Designing a minibinder against Abh

The target was Abh, a transition state regulator from Bacillaceae, possibly represented here by one domain. Its site lay near the C-terminus, on a helix with an exposed hydrophobic face and the strands and loops beside it.

Target sequence: MKSTGILRKVDQLGRIVIPIELRRVLGIETTDALEIFVENDAVILKKYTPRMTCQVTGDVSSRNISLAGGNIVLSPEAAKDVLEQLREVVEGD

Starting binder, 93 residues: SEEEEEEEEEEDLEEELMEYVKIAKSMGSKYAEEYVRLFKKALREAKEKGLKGIARVPLKFILIALKRTGGKMSPREALRKMIKELEKALEEQ

Predicted starting complex, target first:
């Protein structure tokens, strides 16, 4: 983590302005979604990638596995079950 | 209901598969009919086991395999490659 030297005040509504220089460097555009993380005593804002929704559970998580250019998205747990099923399809009768 | 959504999704997948089979045949595919046979086998097995949700994911894999290869690679070979992709993705977790 490195300091930008930029300070911004939080307003009465809990809003903060992301500096335009940072938005340009990170490719953040108007109407983009940001995912909010907390790590220790810091708030981390990350540009939200296309939704990572598990096709089995419906859960949205950055831990989900994306395959085939995003056409298949599975939780790690579901992916293990699907792997077993795929092996049966390929090797079965 | 959940059963109606499940059946509707299976019908949509089969319709989409048949559309891509028609395209693949028009382009001289060697394996288009083999994708149909494997899809129907996997669908039958899923219905016999009374499986829900996760059992339909292999059907999506078969459809995507057809889309990726245009039917120029056998479905079993294409699925084996997708299995290796899934295995690698799980290792990186």
């Amino acid at each position: 983590m490195k300091s930008t030297g930029i300070l911004r005040k939080v307003d009465q509504l809990g809003r903060i302005v992301i500096p335009i220089e940072l938005r340009r460097v990170l490719g953040i555009e108007t109407t983009d979604a940001l995912e909010i993380f907390v790590e220790n005593d810091a708030v981390i804002l990350k540009k939200y990638t296309p939704r990572m929704t598990c096709q089995v559970t419906g859960d949205v998580s950055s831990r989900n596995i994306s395959l085939a250019g995003g056409n298949i998205v599975l939780s790690p747990e579901a992916a293990k079950d699907v792997l077993e099923q795929l092996r049966e399809v390929v090797e079965g009768d | 209901s959940e059963e109606e959504e499940e059946e509707e999704e299976e019908e949509d997948l089969e319709e989409e598969l048949m559309e891509y089979v028609k395209i693949a045949k028009s382009m001289g595919s060697k394996y288009a009919e083999e994708y149909v046979r494997l899809f129907k086998k996997a669908l039958r097995e899923a219905k016999e086991k009374g499986l829900k949700g996760i059992a339909r994911v292999p059907l999506k894999f078969i459809l995507i395999a057809l889309k990726r290869t245009g039917g120029k690679m056998s479905p079993r070979e294409a699925l084996r490659k997708m299995i290796k992709e899934l295995e690698k993705a799980l290792e990186e977790q």

The binder's second helix met the target around E88 and V89, its third lay over I72, L74 and V82, and its fourth ran from V90 to I65. All structures and changes in binding described here were computed, and none was measured. Each round put substitutions into the best design so far and was judged against it. Substitutions always refer to the binder.

Round 1. K41H+E87F+L90E was predicted to impair binding severely, and was dropped. No reliable complex emerged, so the new contacts were unknown. Binder K41 had hydrogen-bonded to the target's G92 backbone, E87 had paired with target R87, and L90 had rested on target I65, P76, A79 and K80. Losing a salt bridge and putting a charge on a mostly nonpolar patch were both plausible costs.

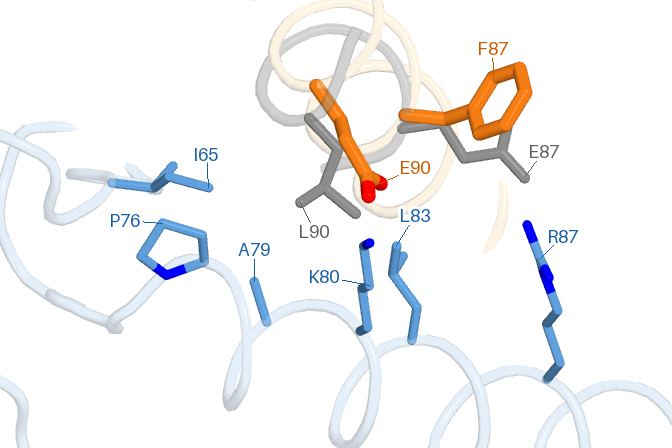
L90E and E87F near target I65, P76, A79 and R87, with old side chains gray, new ones orange and target residues blue. Dashes in these pictures mark polar contacts in a single prediction; only those that persist from model to model count as bonds in the text.

Round 2. L38E+A55Q ranked lower and was not kept. In the binder's second helix, leucine 38 had packed against target V89, which glutamate only grazed, probably being a poor partner for valine. Glutamine 55 made fuller contact with target Q85, but elsewhere the binder lost its salt bridge to target E91 and hydrogen bond to V90.

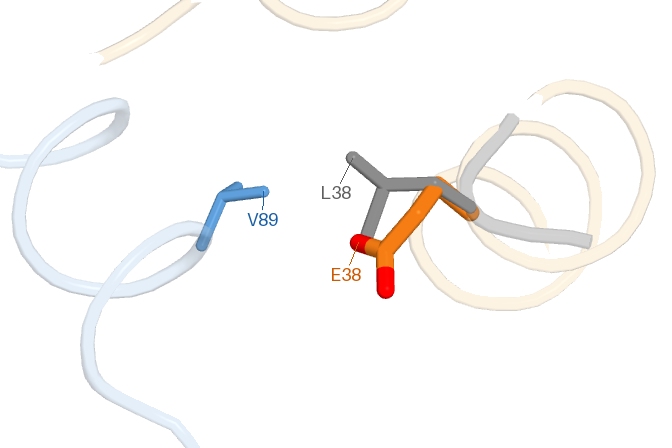
L38E beside target V89.

Round 3. E45H+G53A+L86A was predicted to improve binding and became the best design so far. Glutamate 45 had made no lasting contact, whereas histidine hydrogen-bonded to target E88 and lay against V89. Removing an acid near E88 may have relieved repulsion. Alanine 53 brushed target V56, and alanine 86 kept the leucine's contacts with target L67 and L83. Binder K41 and A42 also settled onto target V89. The gain could not be assigned to one substitution.

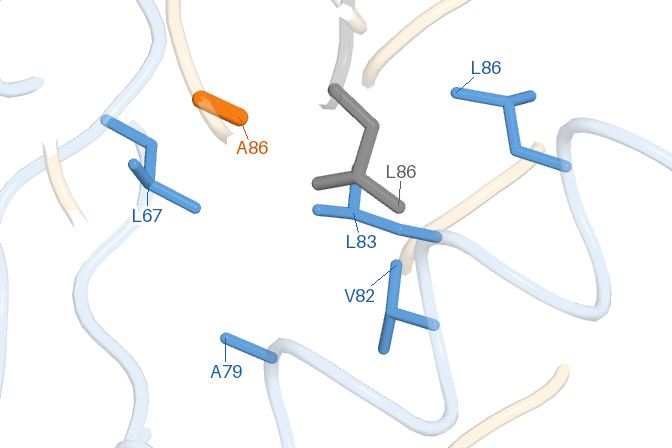
L86A among target L67, A79, V82, L83 and L86.

Round 4. E16R+L79F ranked far lower and was discarded. Binder E16, in the first helix, had no regular target partner, while L79, in the fourth, had packed on target L86 and V90. A rigid ring may have crowded that spot, but the complex was too uncertain to show it.

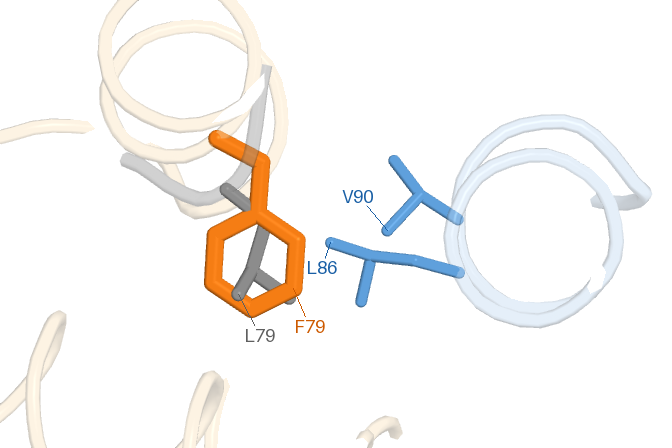
L79F next to target L86 and V90.

Round 5. With H45Y+R76K+A86W, the design was expected to be a much weaker binder, and it was set aside with no dependable placement on the target. The substitutions removed the histidine bonded to target E88 and the arginine that engaged target V90 and D93. They also put tryptophan where alanine had sufficed against target L67 and L83, possibly overfilling the space.

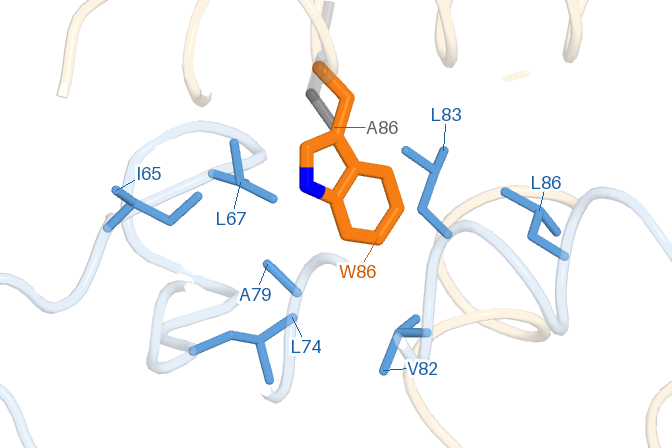
A86W facing target L67, A79, V82 and L83.

Round 6. K60L+Q93F was predicted to bind worse and went no further. In the binder's third helix, leucine 60 packed on target I72, which lysine had only skimmed. At its C-terminus, phenylalanine 93 kept the contact with target I65 and added R63. These fuller contacts did not explain the result.

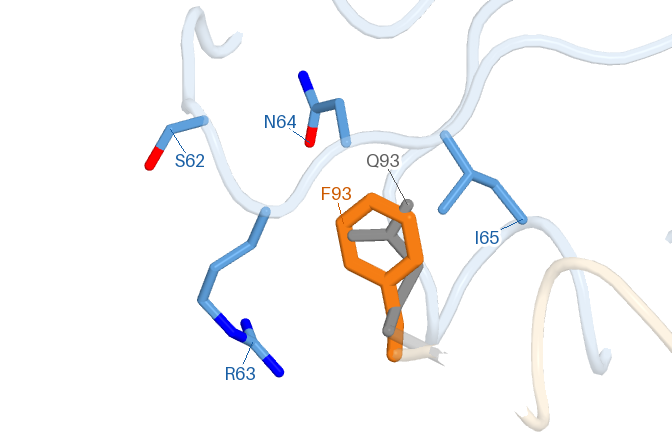
Q93F beside target R63 and I65.

Round 7. K41Y+F61M ranked lower, so the round 3 design stayed. Lysine 41 had hydrogen-bonded to the backbone of target V89 and G92, at the helix end where free carbonyls welcome a positive donor. Tyrosine merely lay against them. Methionine 61 retained target I72 and L86 but lost the phenylalanine's contacts with L67 and V82. Either loss could have mattered.

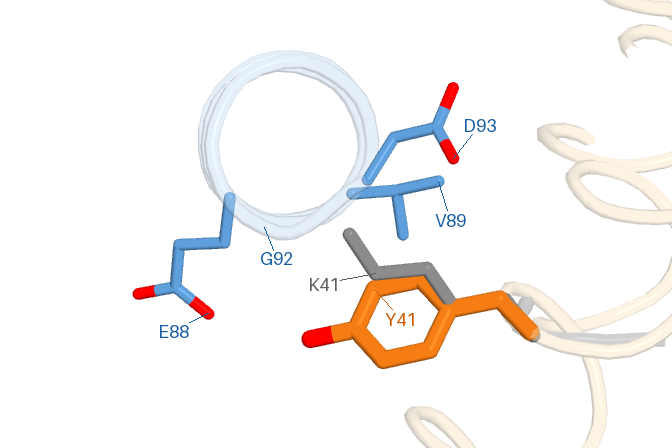
K41Y near target V89, G92 and D93.

Round 8. K60R+L90A+Q93K was predicted to impair binding and was rejected. Arginine 60 stayed as peripheral as lysine, and lysine 93 added a hydrogen bond to the target's S62 backbone. Alanine 90, however, scarcely reached target I65, where leucine had covered I65, P76 and A79. Uncovering that patch seemed the likeliest cost, although binder F61 also left target L67.

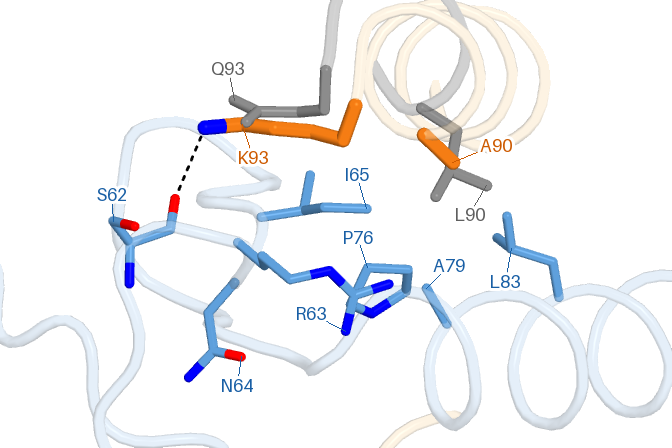
Q93K and L90A near target S62, I65, P76 and A79.

Round 9. F61W+A86P ranked far lower and was abandoned, with no trustworthy complex to inspect. Tryptophan may have been too large for the phenylalanine's place among target L67, I72, V82 and L86. Proline, which lacks a backbone NH, could equally have disrupted the binder's fourth helix opposite target L67 and L83.

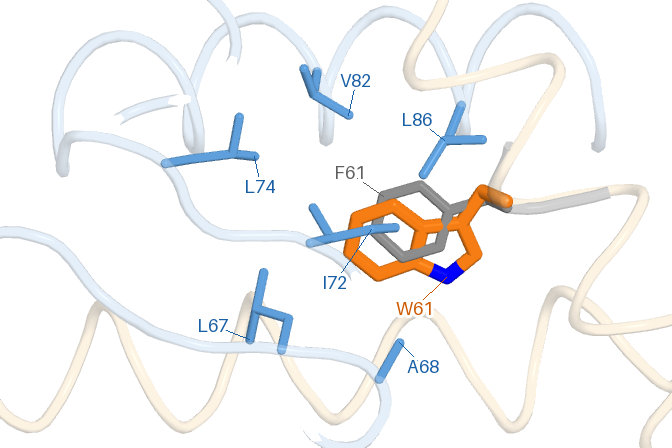
F61W among target L67, I72, V82 and L86.

Round 10. K41R+K49E+E87D left predicted binding about the same and was not adopted. Arginine 41 preserved the hydrogen bonds to the target's V89 and G92 backbone, and aspartate 87 preserved the salt bridge to target R87, as might be expected when charge is conserved. Reversing the charge at 49 broke the bridge to target E88, which binder H45 also released. Those contacts were apparently dispensable in this combination.

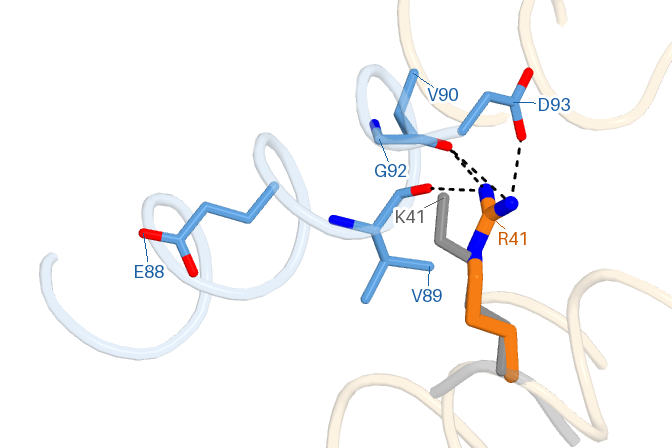
K41R near target V89, G92 and D93.

Round 11. I83M+A89K was expected to give a stronger binder, and both fourth-helix substitutions were carried forward. Methionine 83 met the same target residues as isoleucine, L83, L86 and R87, perhaps fitting them more flexibly. Alanine 89 had hardly reached target L67, whereas lysine packed on it and hydrogen-bonded to the S66 backbone. A long nonpolar stem with a polar tip seemed suited to this strand, though neither substitution was tested alone.

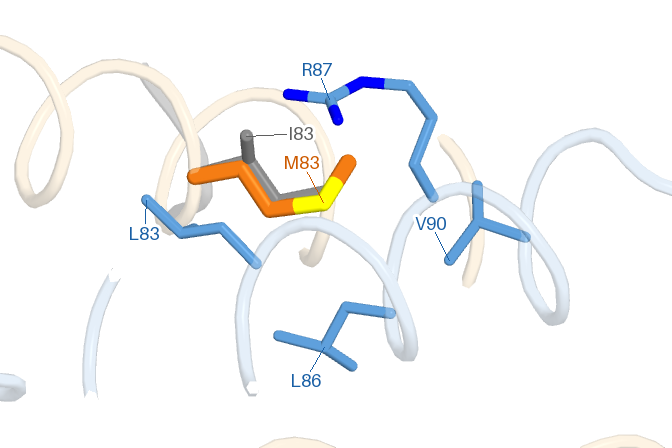
I83M against target L83, L86, R87 and V90.

Round 12. P58I+F61Y was predicted to improve binding greatly and became the best design so far. Isoleucine 58 kept the proline's contact with target L86 and added Q85, and its backbone NH may have steadied the binder's third helix. Tyrosine 61 held target I72, V82 and L86 but no longer L67. With several contacts lost elsewhere, including binder H45's hydrogen bond to target E88, the contacts alone did not account for so large a gain.

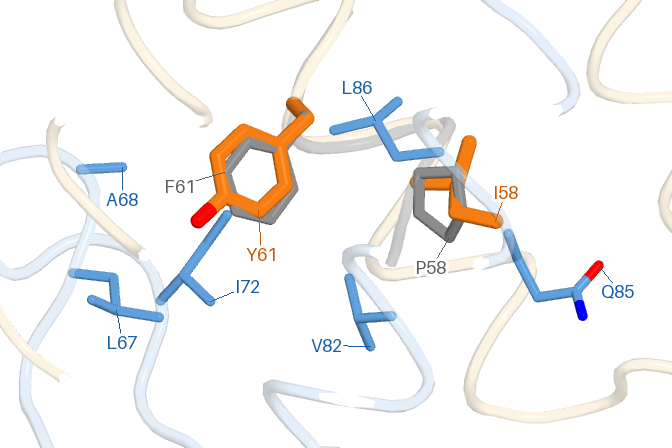
F61Y and P58I near target I72, V82, Q85 and L86.

Round 13. M82F+L90T ranked far lower and was dropped. Phenylalanine 82 lost the methionine's slight contact with target A68. Threonine 90 touched target K80 in place of I65, P76 and A79, probably being too short and polar to cover them. At the other end of the same binder helix, the bonds to target V90 and E91 disappeared.

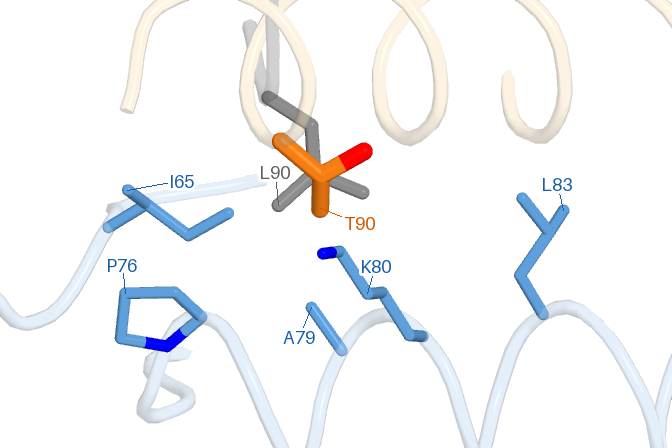
L90T near target I65, P76, A79 and K80.

Round 14. K41L+K49Y was expected to make a weaker binder and was not retained. Leucine 41 packed on target V89 but could not replace the lysine's backbone hydrogen bonds, and tyrosine 49 gave up the salt bridge to target E88. Since round 10 had tolerated losing that bridge, position 41 was the likelier cause.

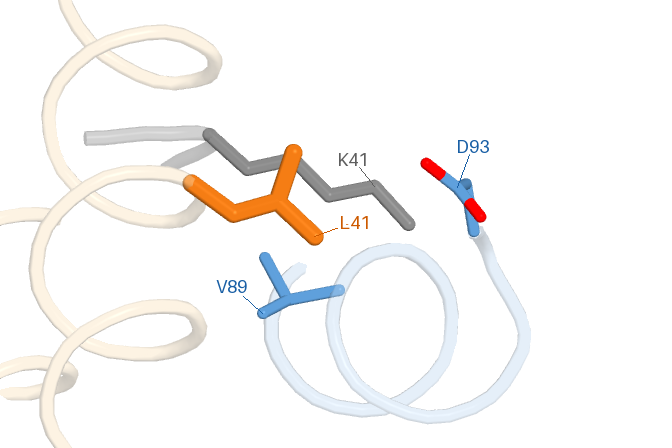
K41L near target V89 and D93, with the old binder superimposed on the new pose.

Round 15. L51A+R68L was predicted to bind worse, leaving the round 12 design in place. Binder L51, in the loop before the third helix, had packed on target Q85. Alanine barely reached it, and binder H45 switched its hydrogen bond from Q85 to E88. Leucine 68 lost the arginine's faint contact with target A68 and G69. Poorer cover of Q85 may have contributed.

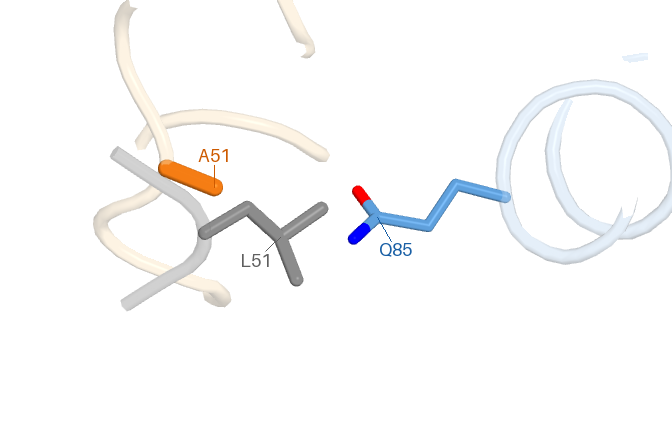
L51A beside target Q85, with the old binder overlaid on the new pose.

Round 16. Y61Q+R68A ranked lower and was discarded. Glutamine 61 kept only target I72, leaving V82 and L86, and alanine 68 made no steady contact. Binder E85 and K89 gained contacts on the target's strand, but these apparently did not offset replacing a ring with a polar side chain in a hydrophobic groove.

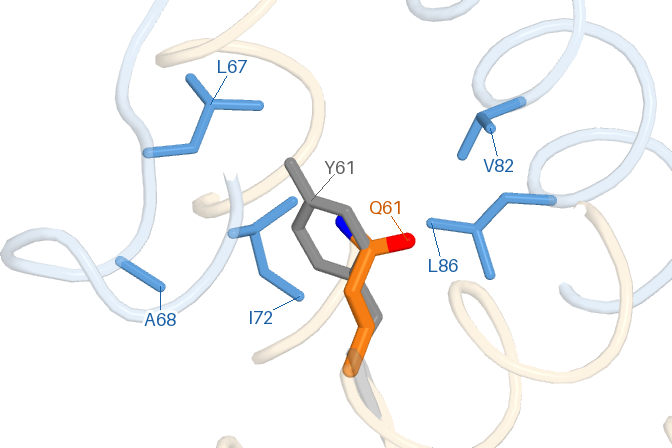
Y61Q among target I72, V82 and L86.

Round 17. I54F+Y61I+A86S was predicted to impair binding sharply and was rejected. Phenylalanine 54 stayed on target V56 and V82 but exchanged Q85 for D81. Isoleucine 61 reached only target I72, suggesting that hydrophobicity without a ring's reach was insufficient. Serine 86 kept its contacts but brought a hydroxyl up to target L67 and L83. Binder I58 also slipped off target L86.

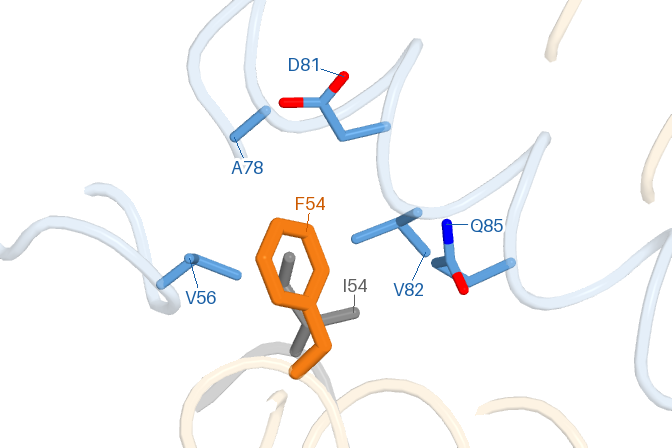
I54F near target V56, D81, V82 and Q85.

Round 18. L79Y+A86L ranked far lower and was not kept. Tyrosine 79 left target V90 for L86 and R87 and hydrogen-bonded to the L83 backbone. Leucine 86, the starting residue, added target I65 to L67 and L83. Meanwhile the binder lost contacts with target I72, V82 and E91, suggesting that the combined bulk had shifted it.

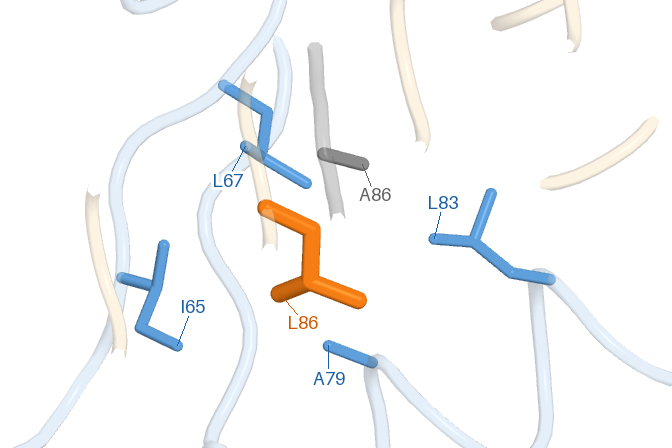
A86L facing target I65, L67, A79 and L83.

The best design overall came from round 12 and carried E45H+G53A+P58I+F61Y+I83M+L86A+A89K. It was expected to be a much stronger binder than the start, and its interface was modelled with confidence.

Final binder: SEEEEEEEEEEDLEEELMEYVKIAKSMGSKYAEEYVRLFKKALRHAKEKGLKAIARVILKYILIALKRTGGKMSPREALRKMMKEAEKKLEEQ

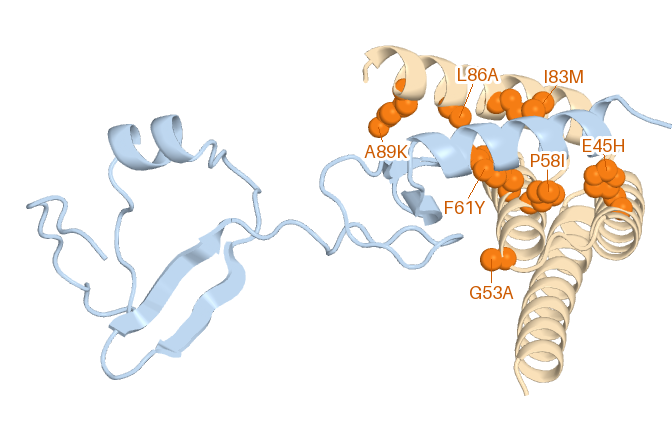
The whole final complex, with the target pale blue, the binder pale orange and side chains that differ from the start as orange spheres.

The predictions favored close-fitting hydrophobic cover of the target's helix and neighboring strands, though every preference was inferred from combined substitutions. At the center, they favored tyrosine or phenylalanine at binder 61 over target I72, V82 and L86, flanked by aliphatic residues at 54, 57 and 58. Along the binder's fourth helix, they favored leucine at 79 against target V90, methionine at 83 against target L83 and L86, alanine at 86 against target L67, and leucine at 90 over target I65, P76 and A79.

Around the rim, the favored designs had lysine or arginine at binder 41 for the backbone of target V89 and G92, histidine at 45 and leucine at 51 near target Q85, leucine at 38 on target V89, and lysine at 89 for target S66 and L67. They also kept an acid at binder 87 opposite target R87, and arginines at 76 and 80 for target V90 and E91. The predictions argued against rings at binder 79, tryptophan or nonaromatic residues at 61, short or polar residues at 90, loss of the positive donor at 41, and bulk, proline or a hydroxyl at 86.